# Designing a minibinder for a Rhodobacterales Tat pathway signal sequence domain protein

How does a small protein grip a stretch of β-sheet where oily side chains lie among charged ones? Backbone groups need hydrogen-bond partners, nonpolar patches need cover, and charges need either water or a counterpart. That is the problem facing a 71-residue minibinder at this site on a Tat pathway signal sequence domain protein from Rhodobacterales.

Target sequence: MTRTIALASAALVAAWAAGPAAAQEELGPRLSIELNAAETDAGSCKLSFVVMNGHPTAIDRAVFETVLFDAEGQVDRLTLFDFGALPAGRTRVRQFVIPETGCDGLGRVLFNGAETCEAGDLGAGACEADLRLETRTGIEVSG

Starting binder: EYIFPETLGGYTLYIPKSSPKKIDKYQKFFEEFVKTGYYPKLLLDDDDDDDDDVLIIIYKNNNIVFQYQRL

Predicted starting complex, target first:
Amino acid sequence: MTRTIALASAALVAAWAAGPAAAQEELGPRLSIELNAAETDAGSCKLSFVVMNGHPTAIDRAVFETVLFDAEGQVDRLTLFDFGALPAGRTRVRQFVIPETGCDGLGRVLFNGAETCEAGDLGAGACEADLRLETRTGIEVSG
Amino acid sequence: EYIFPETLGGYTLYIPKSSPKKIDKYQKFFEEFVKTGYYPKLLLDDDDDDDDDVLIIIYKNNNIVFQYQRL
């Protein structure tokens, strides 16, 4: 049973107009991870990720292996980001602190794979399937 | 807050945040990593259903080479 459309059906007024043909696009059955902000604080870099789980059911735990590159493009360190539980159809914000570097010292975050993906019937591949990565910062995010 | 000196090759385990109950687990993780060069899956698998904040950092010499964070 899919409950992805429960609140989107209130478009009764514009049924005749061509406007409803451009109805908001759903994410689809994938995770979307956006590096939304990066803030240097006391010599550390705080990364804020906005995560959306577009799968029809929850992911109970998602841990990603990531590789951080410095501003010169060299590998800086390996970091495991534990995003925890990601409820279906919900947006969550997850923040992580990268010690001993300001944000201007980070050039890229590489999502190197899901170290842990507890996704029930979705299967262990759900955390990486069609993974969408975005950034609103000067730090590149790739996978 | 815990600091564990090297067992091989200039590594140090630093644990700024953790439940006291889990320190032994992270020390075993560190020893296995130093011995093999691979991160054991036991740290990340199944007994982290606690809500405790976790931050662990592994240094080689004076450089961070690994960290794990759960908020």
């Amino acid at each position: 049973m899919t409950r992805t459309i429960a609140l989107a059906s209130a478009a009764l007024v514009a049924a005749w107009a061509a406007g409803p043909a451009a109805a908001q696009e759903e994410l689809g059955p994938r995770l979307s991870i956006e590096l939304n902000a990066a803030e240097t604080d006391a010599g550390s870099c705080k990364l804020s990720f906005v995560v959306m789980n577009g799968h029809p059911t929850a992911i109970d735990r998602a841990v990603f292996e990531t590789v951080l590159f410095d501003a010169e493009g060299q590998v800086d360190r390996l970091t495991l980001f534990d995003f925890g539980a990601l409820p279906a159809g919900r947006t969550r914000v997850r923040q992580f602190v990268i010690p001993e570097t300001g944000c201007d010292g980070l050039g890229r975050v590489l999502f190197n794979g899901a170290e842990t993906c507890e996704a029930g019937d979705l299967g262990a591949g759900a955390c990486e399937a069609d993974l969408r990565l975005e950034t609103r910062t000067g730090i590149e995010v790739s996978g | 807050e815990y600091i564990f000196p090297e067992t091989l090759g200039g590594y140090t385990l630093y644990i700024p945040k953790s439940s006291p109950k889990k320190i032994d687990k992270y020390q075993k993780f560190f020893e296995e990593f130093v011995k093999t060069g691979y991160y054991p899956k036991l740290l990340l698998d199944d007994d982290d259903d606690d809500d405790d904040d976790v931050l662990i950092i592994i240094y080689k010499n004076n450089n961070i080479v690994f960290q794990y964070q759960r908020l």

The structures here are modeled, so every effect on binding is a prediction rather than a measurement. At the start, the binder's fourth strand pairs with the target strand running from Leu78 to Asp82. Substitutions are always in the binder, and each trial is built on and compared with the best design so far.

## Trial 1: Y39K + Q69L

The binder's loop residue Tyr39 rests on target Leu78. Its Gln69, in the pairing strand, touches target Phe96 and hydrogen-bonds to the backbone of target Val97. Does Y39K + Q69L sacrifice binding strength?

Prediction: No, strength improves greatly, and both substitutions are kept.

Lys39 finds no steady partner. Leu69 gives up the Val97 bond but retains the strand pairing and nestles against target Thr79, Phe81 and Phe96. Leucine plausibly suits this aromatic patch better than an amide does, though the substitutions are not tested separately.

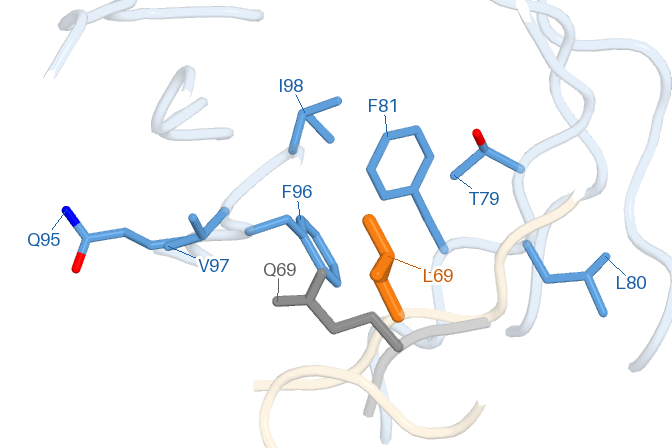
Q69L beside target Thr79, Phe81 and Phe96, with the old side chain gray, the new one orange and target residues blue. Dashes in these pictures mark polar contacts in a single prediction; the text follows the consensus of the predictions, so the two can differ.

## Trial 2: D47N + F66Y

The binder's Asp47, in a loop, grazes target Arg61, while its strand residue Phe66 covers target Leu78 and Leu80. Is binding lost with D47N + F66Y?

Prediction: Yes, binding declines steeply.

The variant cannot be placed reliably on the target. Tyrosine may bring an unsatisfied hydroxyl near the leucines, or the lost negative charge may matter.

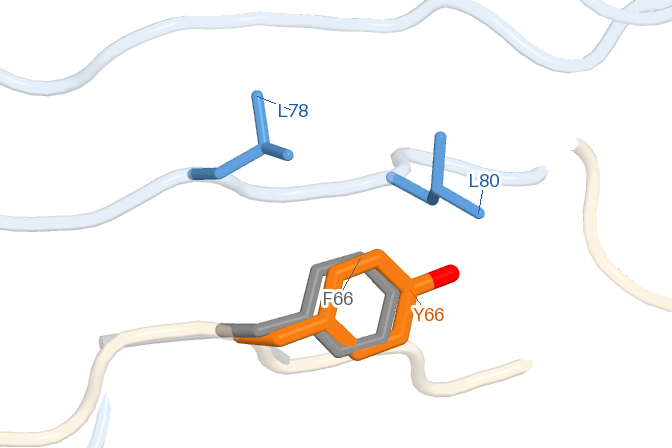
F66Y overlaid on the earlier pose, with target Leu78 and Leu80.

## Trial 3: V65D + Y68I + L69M

In the binder, Val65 pairs its backbone with target Leu78, Tyr68 lies on target Leu80 and hydrogen-bonds to target Arg61 and Asp82, and Leu69 meets the target's phenylalanines. Can we order this variant without worrying about losing binding?

Prediction: No, binding likely drops a long way.

No convincing complex emerges. Aspartate is a poor strand former and isoleucine cannot make tyrosine's side-chain hydrogen bonds, so either could be responsible.

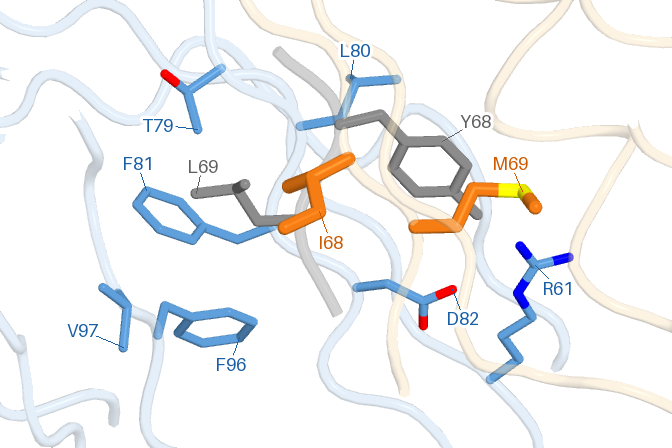
L69M and Y68I overlaid on the earlier pose, with target Arg61, Leu80, Asp82 and Phe96.

## Trial 4: K41R + L43R + V65G + Y68F

The binder's loop residues Lys41 and Leu43 brush target Glu115 and Leu80, respectively. Its Val65 pairs with the target strand, and its Tyr68 bonds to target Arg61 and Asp82. True or false: these substitutions make a weaker binder.

Prediction: True, it becomes much weaker.

Its position on the target is uncertain. Glycine may loosen the strand, and phenylalanine lacks tyrosine's hydroxyl, but the arginines cannot be cleared of blame.

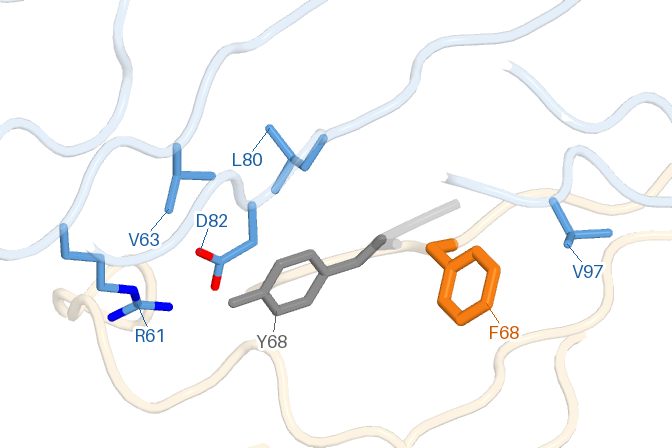
Y68F overlaid on the earlier pose, with target Arg61, Leu80 and Asp82.

## Trial 5: D47N + F66I

Again the binder's Asp47 lies at the fringe of target Arg61, and its Phe66 spans target Leu78 and Leu80. Is D47N + F66I something we would regret ordering?

Prediction: Probably; binding gets far worse.

The model settles on no dependable arrangement. Isoleucine is nonpolar but may not cover the leucines as a flat ring does. Since trial 2 also includes D47N, that substitution could account for both results.

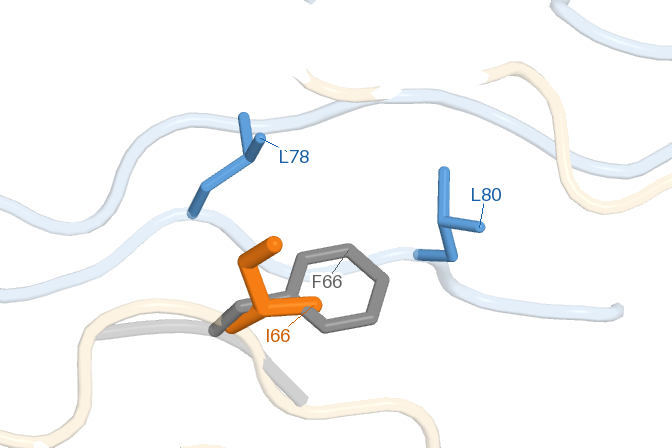
F66I overlaid on the earlier pose, with target Leu78 and Leu80.

## Trial 6: L43V + Y59W + F66Q

The binder's Leu43 skims target Leu80, its third-strand Tyr59 hydrogen-bonds to target Glu100, and its Phe66 sits on the target's leucine pair. Does this trio sacrifice binding strength?

Prediction: Yes, a great deal is sacrificed.

There is no trustworthy complex to inspect. Glutamine would put a polar group on an oily patch, and tryptophan would alter the contact with target Glu100.

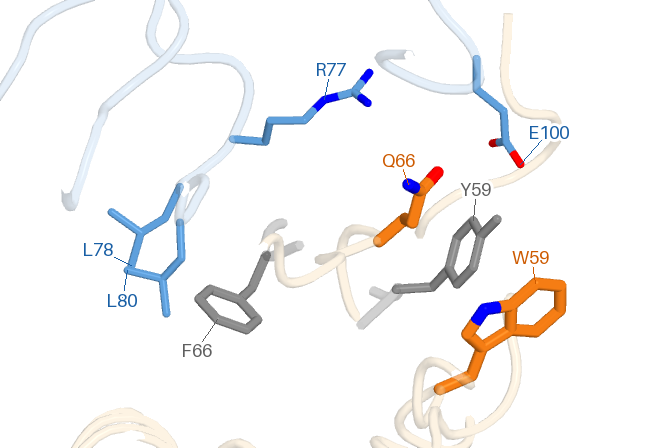
Y59W and F66Q overlaid on the earlier pose, with target Leu78, Leu80 and Glu100.

## Trial 7: Y38I + F66N

The binder's loop residue Tyr38 hydrogen-bonds to target Glu65 and leans on target Leu78, which the binder's Phe66 also covers. Is binding lost with Y38I + F66N?

Prediction: Yes, it falls sharply.

The docking becomes doubtful, perhaps because both rings leave target Leu78 together. Replacements for Phe66, polar or not, have fared badly, although always alongside other substitutions.

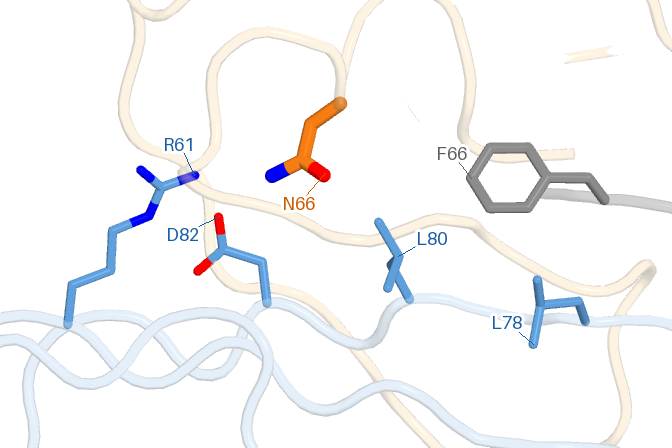
F66N overlaid on the earlier pose, with target Leu78 and Leu80.

## Trial 8: Y38M + I64H + V65M + Q67E

The binder's Tyr38 bonds to target Glu65, and its Ile64 lies against target Arg77, Pro99 and Glu100. Its Val65 and Gln67 pair with the target strand, Gln67 also hydrogen-bonding to target Arg77 and Thr79. Can we order this set without fear for binding?

Prediction: No, expect a large drop.

No binding mode stands out. Glutamate might seem a good match for target Arg77, but it lacks glutamine's side-chain hydrogen-bond donor, and the accompanying substitutions obscure its effect.

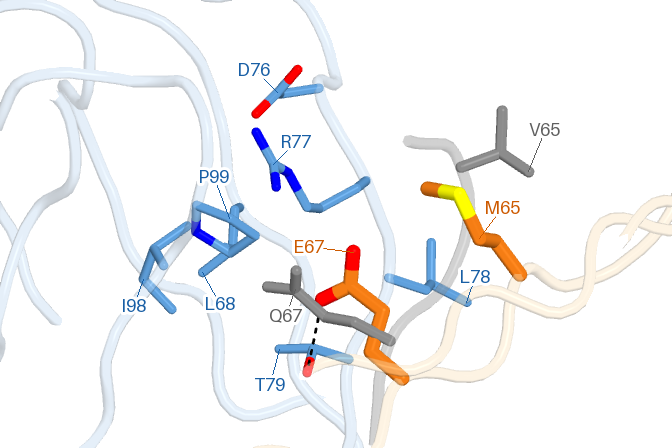
Q67E and V65M with target Arg77, Leu78 and Thr79.

## Trial 9: Y59K + V65I + L71A

The binder's Tyr59 bonds to target Glu100, its Val65 pairs with target Leu78, and its terminal Leu71 touches target Gln95. True or false: Y59K + V65I + L71A makes a weaker binder.

Prediction: False, it becomes a stronger binder, and all three are carried forward.

Lys59 forms a salt bridge with target Glu100, and Ile65, β-branched like valine, keeps the backbone pairing. Ala71 tucks against target Arg94 and Phe96 and makes a backbone bond to target Asp82, so its small size may let the strands zip further.

The binder's loop shifts too: Lys39 now forms salt bridges with target Glu65 and Glu115, while Tyr38 and Pro40 loosen their hold. Any of these changes could contribute.

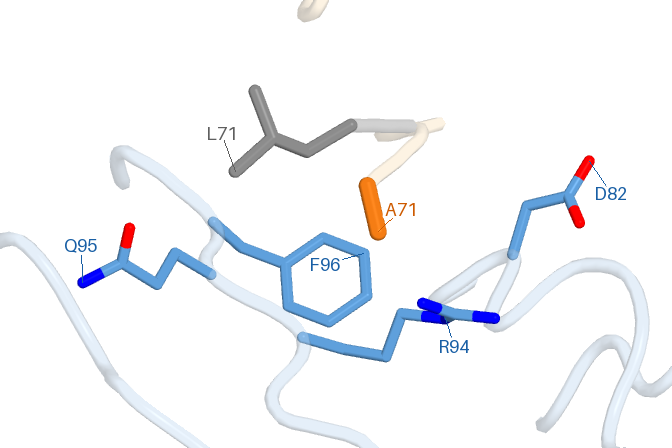
L71A with target Asp82, Arg94, Gln95 and Phe96.

## Trial 10: E1G + L44I + V54I + N63K

The binder's loop residue Leu44 contacts target Arg61, Val63 and Thr116. Its Glu1, Val54 and Asn63 have no lasting partners on the target. Would we regret ordering these four substitutions?

Prediction: No, binding improves, and this becomes the best design so far.

Ile44 stays on target Arg61 and Val63 but leaves Thr116, while the binder's Ile54 reaches target Pro99. That added nonpolar contact may help. Gly1 and Lys63 remain unengaged, so the contacts assign them no role.

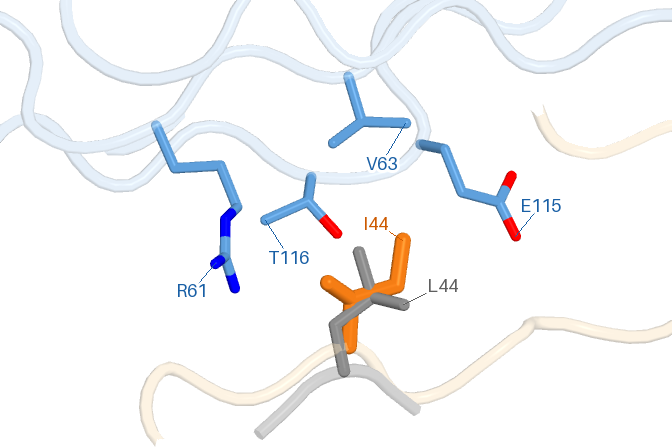
L44I with target Arg61, Val63 and Thr116.

## Trial 11: L69V + A71V

The binder's Leu69 now touches target Thr79 and Phe96, and its Ala71 bonds to the backbone of target Asp82. Does L69V + A71V sacrifice binding strength?

Prediction: Yes, strength is sacrificed.

Val69 keeps its pairing and target Phe96, trading target Thr79 for Phe81. Val71 still meets target Arg94 and Phe96 but loses the backbone bond. Neither leucine nor valine makes that bond, which suggests that position 71 has little room.

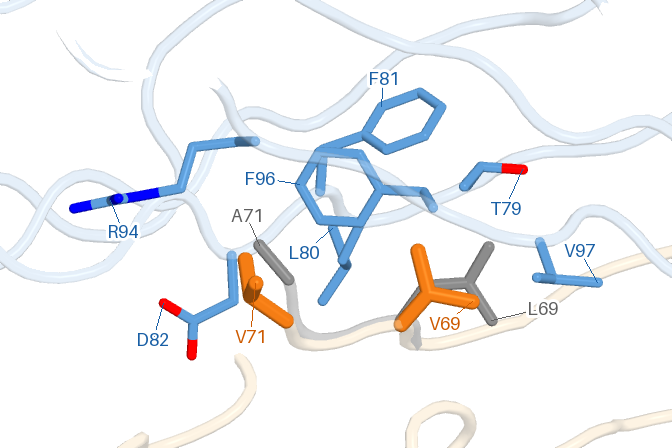
L69V and A71V with target Phe81, Asp82, Arg94 and Phe96.

## Trial 12: T7S + Y38P + D49L

The binder's Thr7 is in its first strand, and its Tyr38 and Asp49 are in loops. None now holds steadily to the target. Is binding lost with T7S + Y38P + D49L?

Prediction: Yes, binding declines.

Pro38 only grazes target Leu78, and neighboring Lys39 loses its salt bridges to target Glu65 and Glu115. The binder's Pro40 gains contact with target Glu115 and its Tyr68 with target Arg61, apparently without compensating. Proline may reshape the loop that aims the lysine.

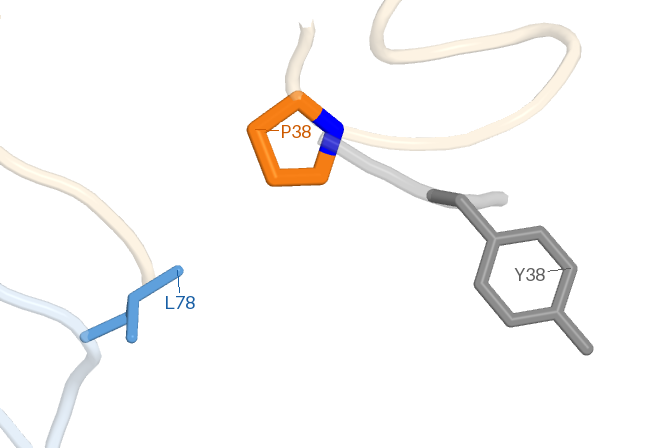
Y38P beside target Leu78, with the old binder overlaid on the new pose.

## Trial 13: P40D + F66I + L69K + A71S

The binder's Pro40 brushes target Glu115, its Phe66 covers the target's leucines, and its Leu69 and Ala71 both touch target Phe96. Can we order this variant and count on keeping binding?

Prediction: No, binding likely plunges.

The model offers no secure placement. Aspartate near a glutamate invites repulsion, lysine brings charge to an aromatic patch, and the ring at position 66 is gone.

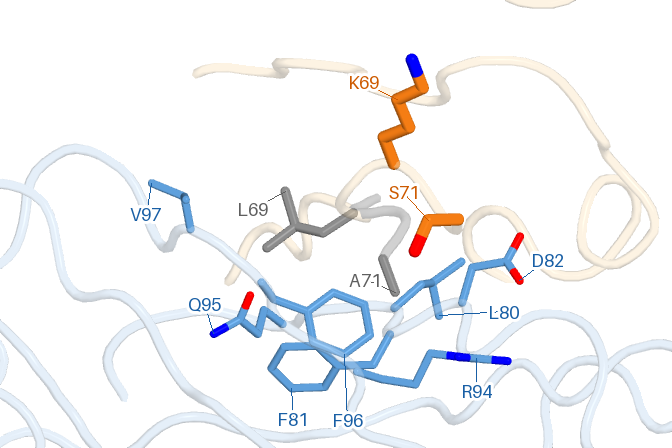
L69K and A71S overlaid on the earlier pose, with target Phe81, Asp82 and Phe96.

## Trial 14: K41R + Q67Y + R70V

The binder's Lys41 bonds to the backbone of target Glu115, and its Gln67 to target Arg77 and Thr79. Its Arg70 forms a salt bridge with target Asp82, though it also lies near the like-charged target Arg61. True or false: this trio weakens binding.

Prediction: True, and by a wide margin.

The complex is poorly defined. Valine would relieve the repulsion at the price of the salt bridge, and tyrosine may be too bulky for glutamine's place.

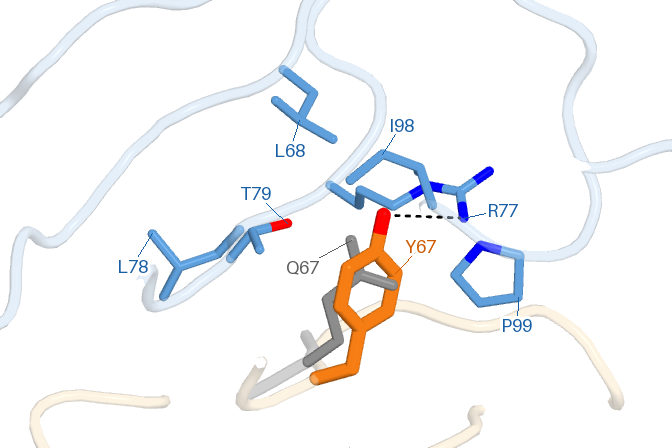
Q67Y with target Arg77, Leu78 and Thr79.

## Trial 15: I65W + R70N

The binder's Ile65 meets target Leu78 through its backbone, and its Arg70 pairs with the charge of target Asp82. Is I65W + R70N an order we would regret?

Prediction: Probably; binding gets much worse.

No credible fit appears. Tryptophan may disturb the strand pairing, and neutral asparagine cannot supply the salt bridge.

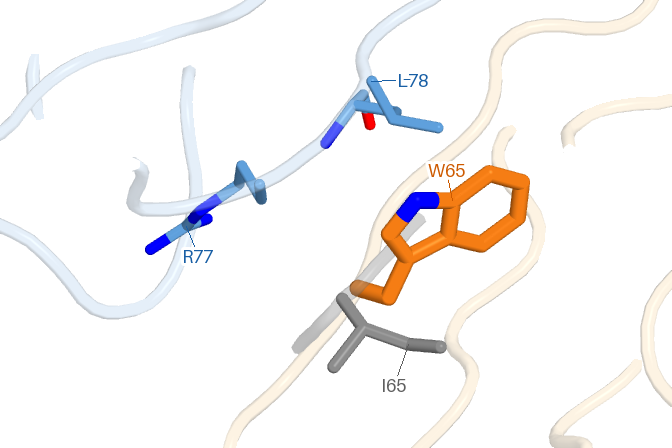
I65W overlaid on the earlier pose, with target Arg77 and Leu78.

## Trial 16: Q67V + Y68K

The binder's Gln67 hydrogen-bonds to target Arg77 and Thr79, while its Tyr68 lies on target Leu80 and bonds to target Asp82. Does Q67V + Y68K sacrifice binding strength?

Prediction: Yes, heavily.

The binding geometry is unresolved. Valine favors strands but has no polar side chain to offer. Lysine could attract target Asp82, yet may cover Leu80 poorly and repel nearby Arg61.

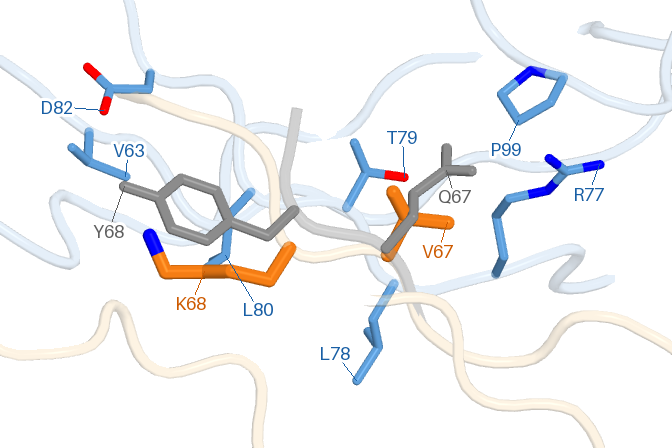
Q67V and Y68K overlaid on the earlier pose, with target Arg77, Thr79, Leu80 and Asp82.

## Trial 17: K39R + K41R + I64L + L69K

The binder's Lys39 bridges target Glu65 and Glu115, and its Lys41 bonds to the latter's backbone. Its Ile64 lies on target Arg77, Pro99 and Glu100, and its Leu69 on target Thr79 and Phe96. Is binding lost with this set?

Prediction: Yes, it declines severely.

The model cannot seat the variant with any certainty. L69K, charging a largely nonpolar contact, is the most obvious suspect, but K41R also appears only in variants that fare badly.

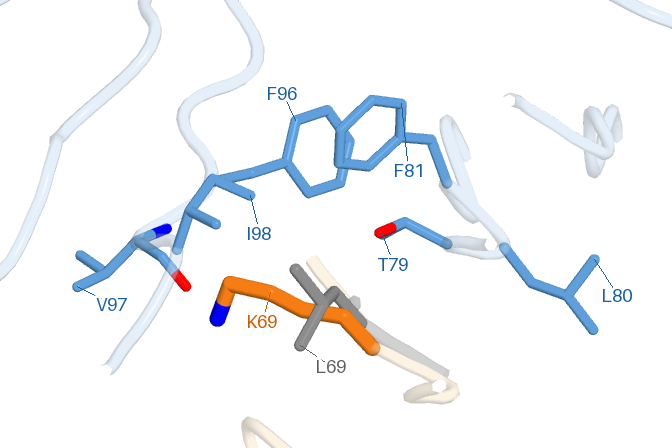
L69K with target Thr79, Phe81 and Phe96.

## Trial 18: P40K + L42G + I65W

The binder's Pro40 skims target Glu115, its Leu42 makes a backbone hydrogen bond to that residue, and its Ile65 pairs with target Leu78. Can we order this trio without worrying about binding?

Prediction: No, a steep drop is likely.

Again no reliable complex forms. Losing proline and gaining glycine could slacken the loop, while I65W, shared with trial 15, may upset the strand.

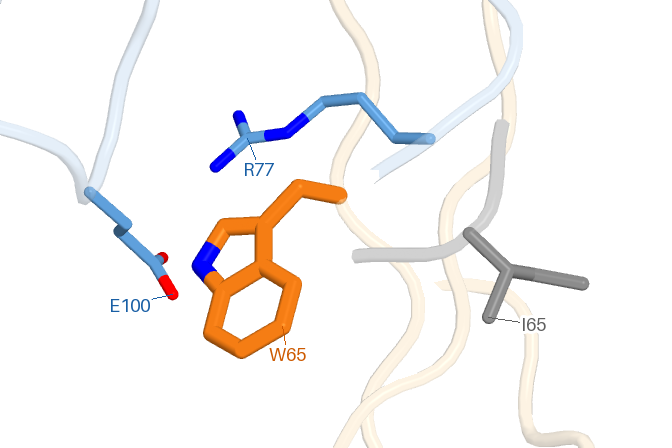
I65W overlaid on the earlier pose, with target Arg77 and Glu100.

## What does this target want from a binder?

The best design overall comes from trial 10 and carries E1G, Y39K, L44I, V54I, Y59K, N63K, V65I, Q69L and L71A. It is predicted to bind far better than the starting design, with a confidently modeled interface.

Final binder: GYIFPETLGGYTLYIPKSSPKKIDKYQKFFEEFVKTGYKPKLLIDDDDDDDDDILIIIKKNNKIIFQYLRA

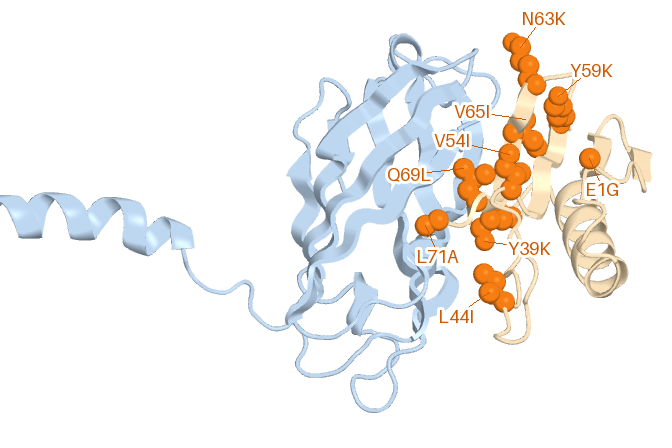
The final complex, with the target pale blue, the binder pale orange and side chains that differ from the start as orange spheres.

Because the substitutions come in groups, the preferences at single positions remain inferences. The predictions favor a binder strand whose positions 65, 67, 69 and 71 pair with the backbone of target Leu78, Leu80 and Asp82. Along it, they favor β-branched nonpolar residues at 64 and 65, phenylalanine at 66 over the target's leucines, and glutamine at 67 for target Arg77 and Thr79. Tyrosine at 68 and arginine at 70 serve target Asp82, while leucine at 69 and a small alanine at 71 meet target Phe96.

Around that strand, the models favor lysines at binder positions 39 and 59 facing the target's glutamates, and aspartate at 46 facing target Arg61. Isoleucines at 44 and 54 cover target Val63 and Pro99.

The predictions argue against replacing the binder's Phe66, Gln67, Tyr68 or Arg70, and against charge at 69, extra bulk at 71, or glycine, aspartate or tryptophan at 65. They also counsel care with the loop that presents Lys39, where even a residue that scarcely touches the target may position one that does.